Target, ribosome-associated protein YbcJ: MATFSLSKHPHVELCDLLKLEGWSESGAQAKIAIADGLVKVDGAVETRKRCKIVAGQTVSFEGQSVKVTA

Starting antibody Fv: VH: QVQLVQSGGGVVQPRRSLRLSCAASGFPFSELDMHWVRQAPGKGLEWVAVITYDGSKKYYADSVKGRFTVSRDNSKNTLYLQMNSLRAEDTSVYYCARTLPRPGKRGKRIVAFATWGQGTLVTVSS VL: QPVLTQPPSASGSPGQRVTISCSGSSSFMNSNYINWYQQLPGTAPKLLIYSDNNRPSGVPDRFSGSKSGTSASLAISGLQSEDEAVYYCAARDNNIKDSAVFGGGTKLTVL

Backbone model:
Amino acid sequence: MATFSLSKHPHVELCDLLKLEGWSESGAQAKIAIADGLVKVDGAVETRKRCKIVAGQTVSFEGQSVKVTA
Amino acid sequence: QVQLVQSGGGVVQPRRSLRLSCAASGFPFSELDMHWVRQAPGKGLEWVAVITYDGSKKYYADSVKGRFTVSRDNSKNTLYLQMNSLRAEDTSVYYCARTLPRPGKRGKRIVAFATWGQGTLVTVSS
Amino acid sequence: QPVLTQPPSASGSPGQRVTISCSGSSSFMNSNYINWYQQLPGTAPKLLIYSDNNRPSGVPDRFSGSKSGTSASLAISGLQSEDEAVYYCAARDNNIKDSAVFGGGTKLTVL
């Protein structure tokens, strides 16, 4: 499973994570994917576009996933 | 609420023209590719056309190429299909549909229709 | 020969599990995700499964998708009378950029 490092930040917003991982072309595309229910956090659909993701959580989208690390 | 509301259908004679409209609400229309899909009475689904989110590229099924033009007005959140030189075989229910968001550069290409309009019947007969 | 081939019909009794197949060439099936649509009588299609096996929000987990080799499958467990519909598989078409192709549809009858 791939990892995403917070690099000393306390969290990352879900829409920014999708953009930074290259899973979405833009922040606007990421927000639409989240609102459409296409993104899961720890196995559950998350529709809050700016949901704060912290270390230990797993985010998945379109068969891709990352574990978020400190 | 995400919606696609269609209008503009009807009965027309062969070789005439008709323009379909599809009004979008509840989502950022200008960020999503839009499609037309049709279904002849009692038949399956047939893809017709696509226009990219910014209107810069348009592609058509061979069966309509040169006769149909897809367009969009992002300021009015509206998709159009101009149908010229209509033929009997164009008789169908026409659906507008929006795709899922485009994947990032690493994502495998997908065309999946998350939201569909209610459908507009076009009947081409003498 | 059609890009995607489906049986024209399928049937099952309430509570049973039914599968609907969607076949294509090995190269096409390996290169493209398969999506599934449900079309209830007199209504527009509804996205049921995308990218082979993902359910959009609001689709019950008794619907599932899979793909292997030259075939994709839609499985419906705990069959209900309201599942009586036509089911289409679909994919991006390799011949026209950003276009789609549909299977011929499978009419599911609940006995």
């Amino acid at each position: 499973m791939a990892t995403f490092s917070l690099s000393k930040h306390p969290h990352v917003e879900l829409c920014d994570l999708l953009k930074l991982e290259g899973w979405s072309e833009s922040g606007a595309q990421a927000k639409i994917a989240i609102a459409d229910g296409l993104v899961k956090v720890d196995g559950a659909v998350e529709t809050r576009k700016r949901c704060k993701i912290v270390a230990g959580q797993t985010v998945s989208f379109e068969g891709q996933s990352v574990k978020v690390t400190a | 609420q995400v919606q696609l509301v269609q209008s503009g259908g009807g009965v027309v004679q062969p070789r005439r023209s008709l323009r379909l409209s599809c009004a979008a609400s509840g989502f950022p229309f200008s960020e999503l590719d839009m499609h037309w899909v049709r279904q002849a009475p009692g038949k399956g689904l047939e893809w017709v056309a696509v226009i990219t989110y910014d209107g810069s590229k348009k592609y058509y099924a061979d069966s309509v190429k040169g006769r149909f033009t897809v367009s969009r007005d992002n300021s009015k959140n509206t998709l159009y299909l101009q149908m010229n030189s209509l033929r009997a075989e164009d008789t169908s229910v026409y659906y507008c549909a929006r795709t899922l968001p485009r994947p990032g550069k690493r994502g495998k290409r997908i065309v999946a229709f998350a939201t569909w309009g209610q459908g507009t019947l076009v009947t081409v007969s003498s | 020969q059609p890009v995607l081939t489906q049986p024209p019909s399928a049937s099952g009794s309430p509570g049973q599990r039914v599968t609907i197949s969607c076949s294509g060439s090995s190269s096409f099936m390996n290169s493209n995700y398969i999506n599934w649509y449900q079309q209830l009588p007199g209504t527009a299609p509804k996205l049921l499964i995308y990218s082979d096996n993902n359910r959009p929000s609001g689709v019950p987990d008794r619907f599932s998708g899979s793909k292997s080799g030259t075939s994709a499958s839609l499985a419906i467990s705990g069959l209900q009378s309201e599942d009586e519909a036509v089911y289409y598989c679909a994919a991006r078409d390799n011949n026209i950029k950003d276009s789609a192709v549909f299977g011929g549809g499978t009419k599911l009858t609940v006995l």

The site on YbcJ takes in helical residues E21, A28, Q29, I32, A33 and D36, strand residues F61 and Q64, and loop residues G22 to E25, G37, L38, V45, E62 and G63. Target residues appear without a prefix, while H: and L: mark the binder's heavy and light chains, each numbered sequentially rather than by an antibody scheme. All structures here are computed, so every effect on binding is a prediction, not a measurement. The starting Fv, which cannot be placed reliably on the target, is the first working design.

Round 1 introduces H:K105P into CDR-H3, a predicted neutral change for binding. Proline removes a positive charge and restricts the backbone, but the binder's position is uncertain with either residue. The replacement is dropped.

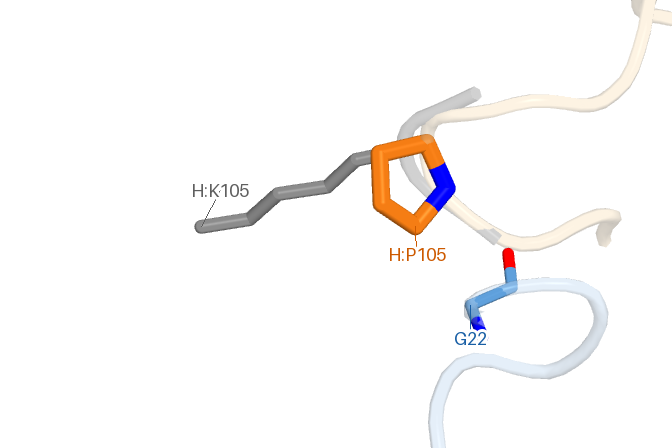
H:K105P near target G22, with the old side chain gray, the new one orange and target residues blue. The close-ups each come from a single predicted structure, whose polar contacts are dashed; a bond that most other predictions lack is treated as absent in the text.

For H:R106K, next door in round 2, predicted affinity shows no real departure from the working design. Lysine preserves the positive charge, and the complex remains too uncertain to assign contacts. Arginine stays.

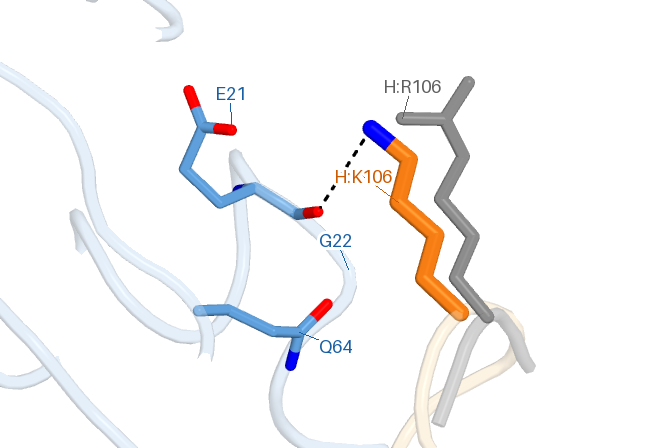
H:R106K with target E21, G22 and Q64.

In round 3, the H:G107M variant is predicted to bind better than the working design. With glycine at this CDR-H3 position there is no dependable binding arrangement. With methionine one emerges, and the new side chain lies against W23, F61, E62 and Q64. A flexible, nonpolar chain suits the two aromatic rings and probably anchors the loop. H:M107 is carried forward.

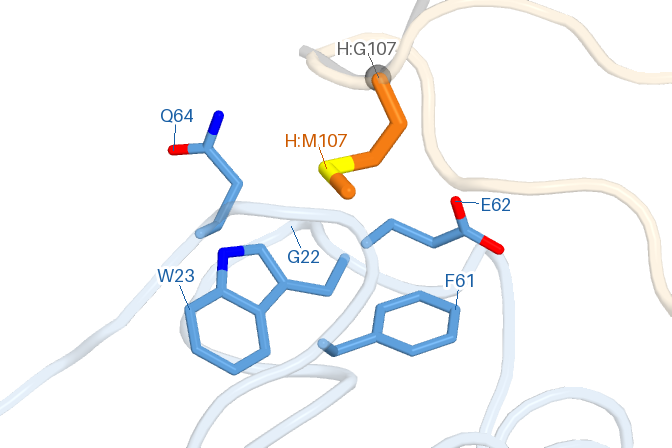
H:G107M with target G22, W23, F61, E62 and Q64.

Round 4 evaluates L:Y33R in CDR-L1 with L:S51T in CDR-L2, and the computed call is neutral. L:Y33 grazes E62, whereas arginine finds no lasting partner. The hydrogen bond from L:S51 to E62 fades to a slight touch with threonine, while H:P101 gains contact with Q29. These changes may offset one another, and neither replacement is kept.

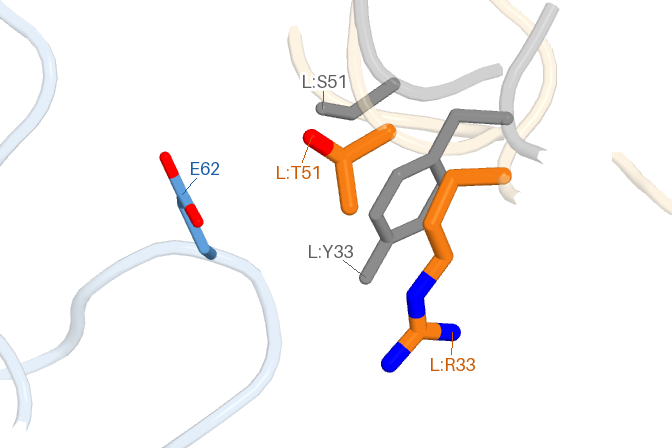
L:S51T and L:Y33R with target E62.

If H:L100M and H:R102G are engineered into CDR-H3, as in round 5, the target is expected to find a far looser partner. Beforehand, H:L100 rests on L38 and the backbone of H:R102 hydrogen-bonds to Q29. Afterward, the binder has no reliable placement. Methionine may fit L38 less well, or glycine may slacken the loop, but their effects cannot be separated. Both are discarded.

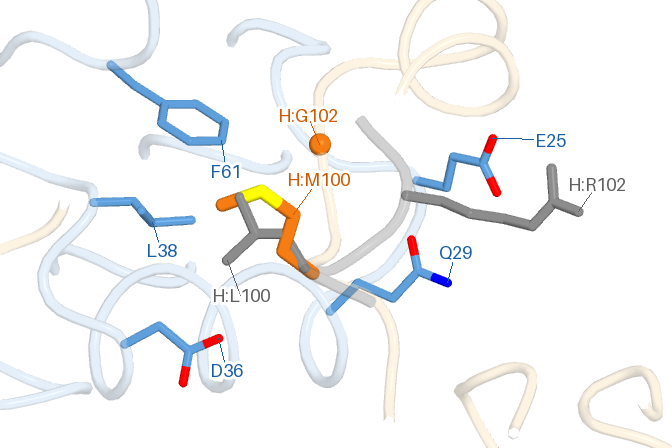
H:L100M and H:R102G with target E25, Q29, D36, L38 and F61.

The H:P103T replacement of round 6 reduces predicted affinity. This CDR-H3 proline only brushes W23 and E25, while threonine meets S24 and hydrogen-bonds to the E25 backbone. The binder shifts, however. It gains contacts with D36, L38 and E62, but loses H:E31 against I32 and the hydrogen bonds from H:R102 to Q29 and H:R106 to the E21 backbone. Proline probably matters for loop shape, and it stays.

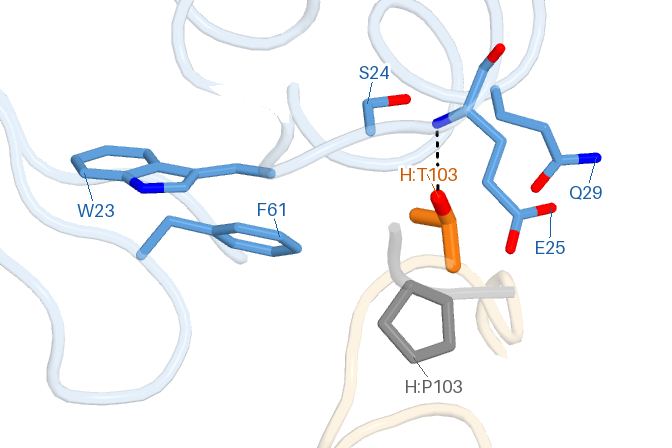
H:P103T with target W23, S24, E25, Q29 and F61.

Introduced together into CDR-H3 in round 7, H:R98S and H:G104I are a large predicted setback. In the working design, H:R98 forms a salt bridge with D36, and H:G104 makes a backbone-to-backbone hydrogen bond with W23. The variant cannot be positioned with confidence. Serine cannot supply the charge and isoleucine may crowd the close backbone approach, so either could be responsible. Neither is kept.

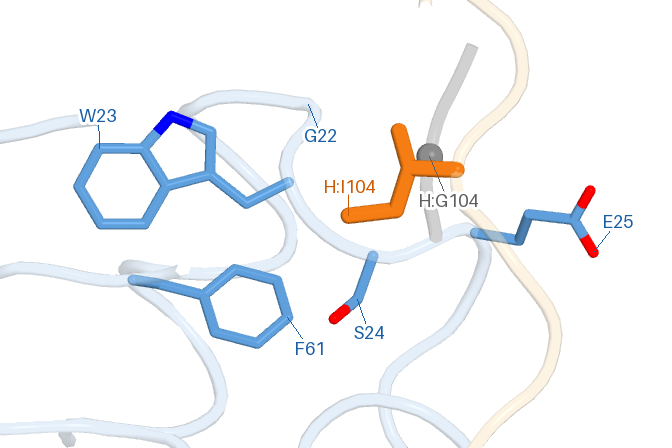
H:G104I, with the variant laid onto the earlier design's pose, beside target G22, W23, S24, E25 and F61.

For H:G104P alone, round 8 predicts a steep decline from the working design. Glycine's backbone pairing with W23 again gives way to an uncertain complex. Proline and isoleucine both add bulk and restrict backbone angles, which suggests that this position needs glycine's small size or flexibility. Glycine remains.

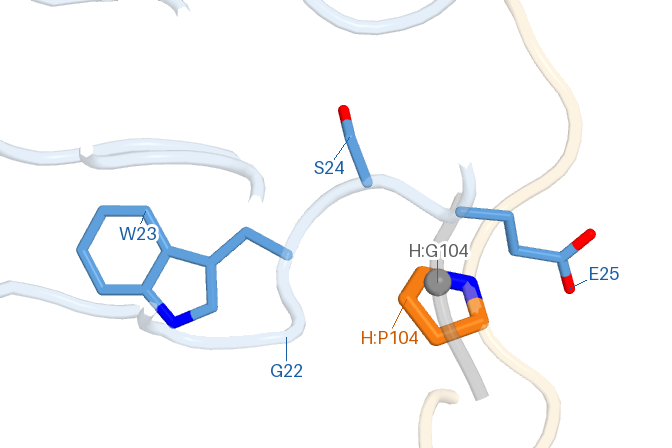
H:G104P with target G22, W23, S24 and E25.

In round 9, the variant carrying H:R106K and H:A114L, both in CDR-H3, is predicted to bind far better than the working design. Lysine retains arginine's salt bridge with E21 and its contact with G22, and trades a hydrogen bond to the E21 backbone for a backbone pairing with G22. Leucine reaches D36, where alanine has no persistent contact, and may help cover the edge of the interface. H:P101 also gains L38, while L:S51 loses its hydrogen bond to E62. This round alone cannot divide the credit, and both replacements are carried forward.

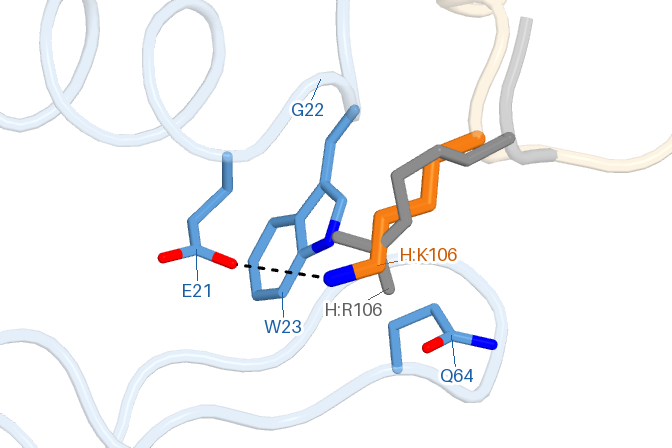
H:R106K with target E21, G22, W23 and Q64.

Round 10 evaluates H:K105P on this newer background, and the predicted effect is neutral. Proline sits more fully against G22 than lysine does, without evident benefit. The lysine side chain appears dispensable, though it is retained.

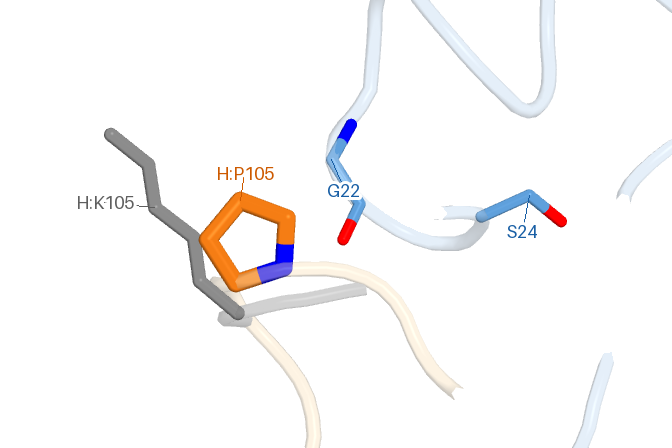
H:K105P with target G22 and S24.

With H:E31M engineered into CDR-H1 in round 11, the target is expected to find an essentially unchanged partner. Both residues lean on I32 and hydrogen-bond to Q29 through their backbone, and neither interaction requires a charge. Glutamate stays.

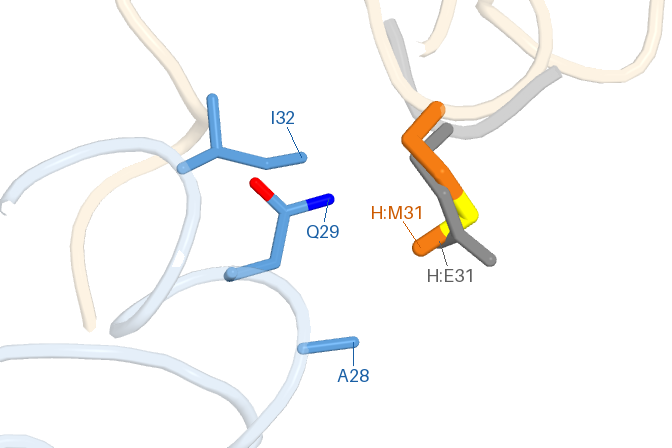
H:E31M with target A28, Q29 and I32.

The H:E31F replacement of round 12 is neutral for predicted affinity. The ring preserves the I32 contact and extends to A28, and the backbone bond to Q29 persists. The position seems to tolerate varied side chains without rewarding extra nonpolar surface. Phenylalanine is not adopted.

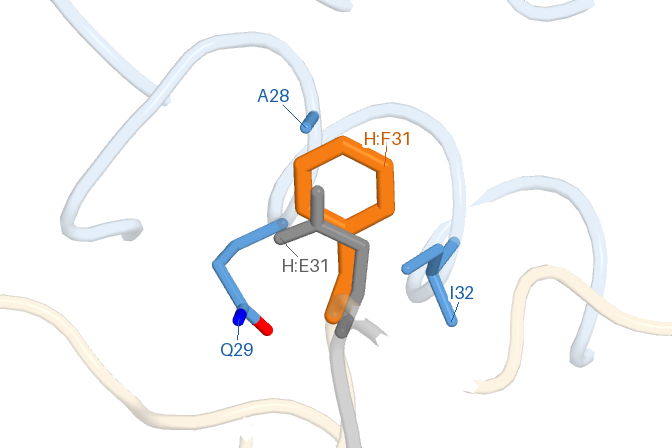
H:E31F with target A28, Q29 and I32.

Introduced in round 13, the reversion H:K106R is a neutral change for modelled binding. Arginine holds none of lysine's contacts with E21 and G22, although H:E31 picks up A28 and H:K105 picks up E25. Since this variant still carries H:L114, the leucine is probably the main source of the gain in round 9. The working design keeps lysine.

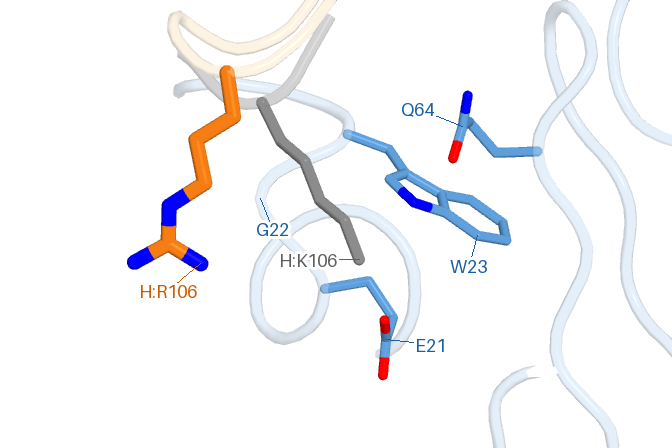
H:K106R with target E21, G22, W23 and Q64.

For H:L114E with the framework replacement L:Y50S, round 14 predicts a decline in affinity. Glutamate still touches D36 but brings a like charge close to it. L:Y50 spans L38 and E62, whereas serine only skims L38. H:P101 also loses L38, despite new contacts from H:E31 to A28 and H:L100 to D36. Repulsion and lost aromatic packing are both plausible causes, and both replacements are dropped.

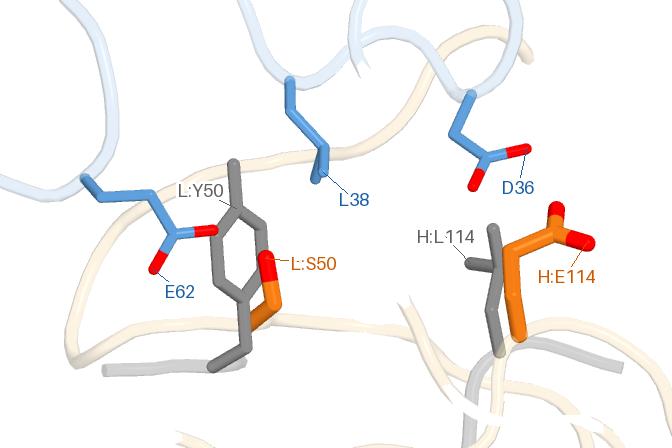
L:Y50S and H:L114E with target D36, L38 and E62.

In round 15, the variant combining H:L32G in CDR-H1 with L:Y50T is predicted to bind worse than the working design. Glycine gives up leucine's contact with I32, and threonine gives up tyrosine's contacts with L38 and E62. Both smaller residues at L:50 accompany a decline, which is consistent with a need for the ring, but neither is tested alone. Leucine and tyrosine stay.

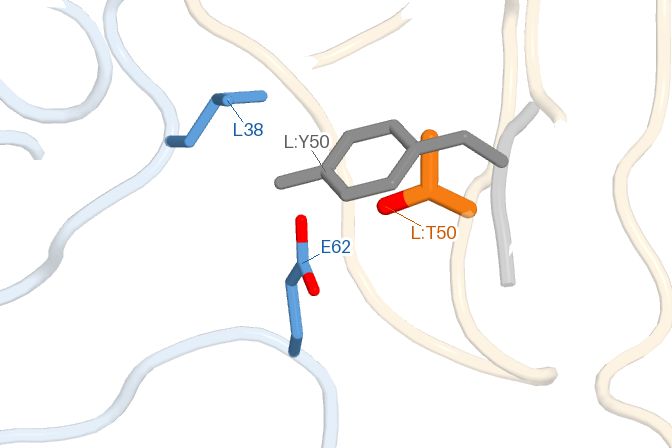
L:Y50T with target L38 and E62.

Round 16 evaluates H:R102D, and the computed call is unfavorable. The backbone hydrogen bond to Q29 survives, so that contact does not explain the result. The likelier cause is the switch from positive to negative charge near acidic E25. Arginine is retained.

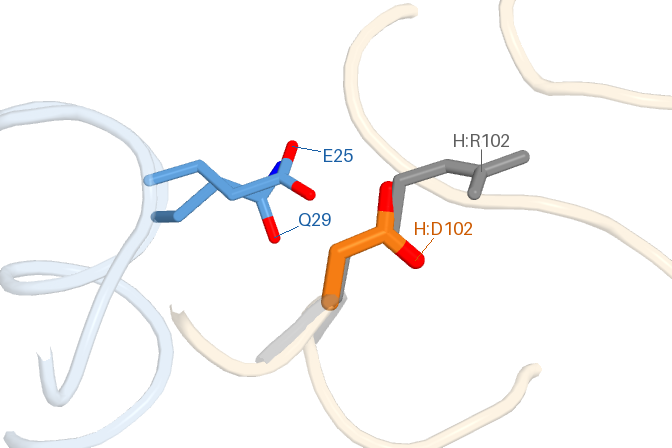
H:R102D with target E25 and Q29.

If H:P101V is engineered into CDR-H3, as in round 17, the target is expected to find about as tight a partner as before. Valine keeps proline's contacts with I32 and A33 and exchanges L38 for Q29, while the backbone bonds from H:E31 and H:R102 to Q29 disappear. A compact nonpolar residue seems to suffice here. Proline stays.

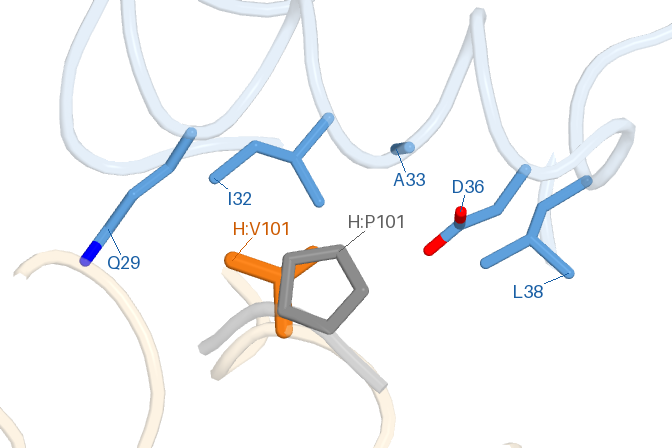
H:P101V with target Q29, I32, A33, D36 and L38.

The L:Y33R replacement, made alone in round 18, enhances predicted affinity. Tyrosine's faint contact with E62 goes and arginine makes no stable contact of its own, but L:N54 in CDR-L2 now settles against E62. The benefit may be indirect or reflect longer-range attraction to an acidic surface; the contacts do not settle it. Round 4 differs in both its background and the accompanying L:S51T, so either could account for its neutral result. L:R33 is carried forward.

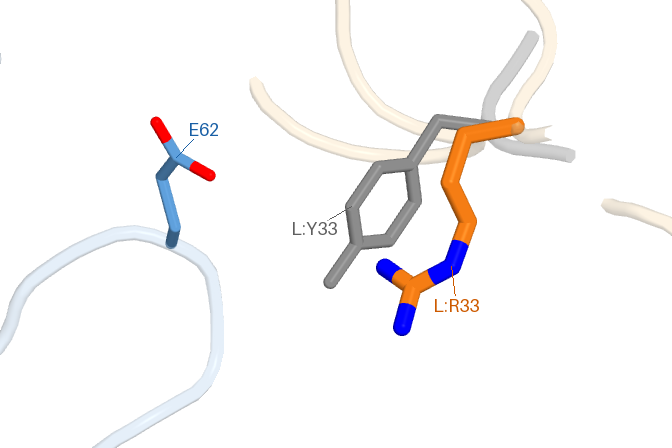
L:Y33R with target E62.

The best design overall carries H:R106K, H:G107M, H:A114L and L:Y33R. It has a confidently modelled interface and is predicted to bind far better than the start.

Final Fv: VH: QVQLVQSGGGVVQPRRSLRLSCAASGFPFSELDMHWVRQAPGKGLEWVAVITYDGSKKYYADSVKGRFTVSRDNSKNTLYLQMNSLRAEDTSVYYCARTLPRPGKKMKRIVAFLTWGQGTLVTVSS VL: QPVLTQPPSASGSPGQRVTISCSGSSSFMNSNRINWYQQLPGTAPKLLIYSDNNRPSGVPDRFSGSKSGTSASLAISGLQSEDEAVYYCAARDNNIKDSAVFGGGTKLTVL

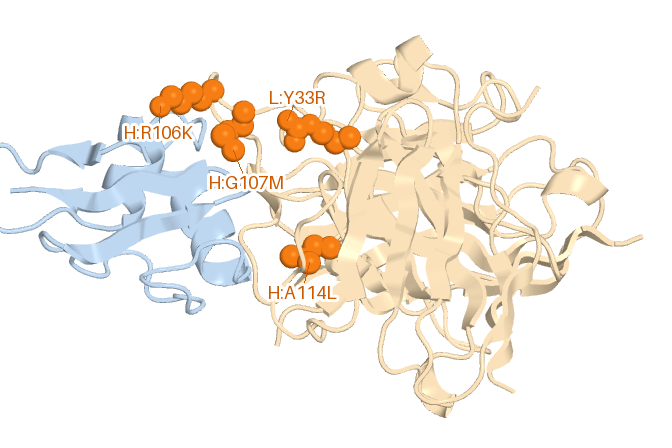
The final complex, with the target pale blue, the binder pale orange and side chains that differ from the start shown as orange spheres.

The predictions favor an interface led by CDR-H3, with methionine at H:107 against W23, F61 and Q64, and leucine at H:114 beside D36. They favor a loop shaped by H:P103 and H:G104, whose backbone at H:104 to H:106 pairs with W23 and G22. Nonpolar side chains cover I32, A33 and L38, supplied by H:P28, H:L32, H:L100, a compact residue at H:101, and L:Y50. L:N54 adds contact with E62, and L:S57 with G37 and V45.

Positive charge appears to suit the site's acidic residues. In the final model H:R98 pairs with D36, H:R102 with E25 and H:K106 with E21, and arginine is also favored at L:33 without a direct partner. H:31, H:105 and H:106 tolerate the alternatives tried.

The clearest predicted liabilities are giving up H:G104 or H:P103 and placing an acid at H:102. On the weaker evidence of paired replacements, the predictions also discourage an acid at H:114, smaller residues at H:32 or L:50, and changes to H:R98 or H:L100.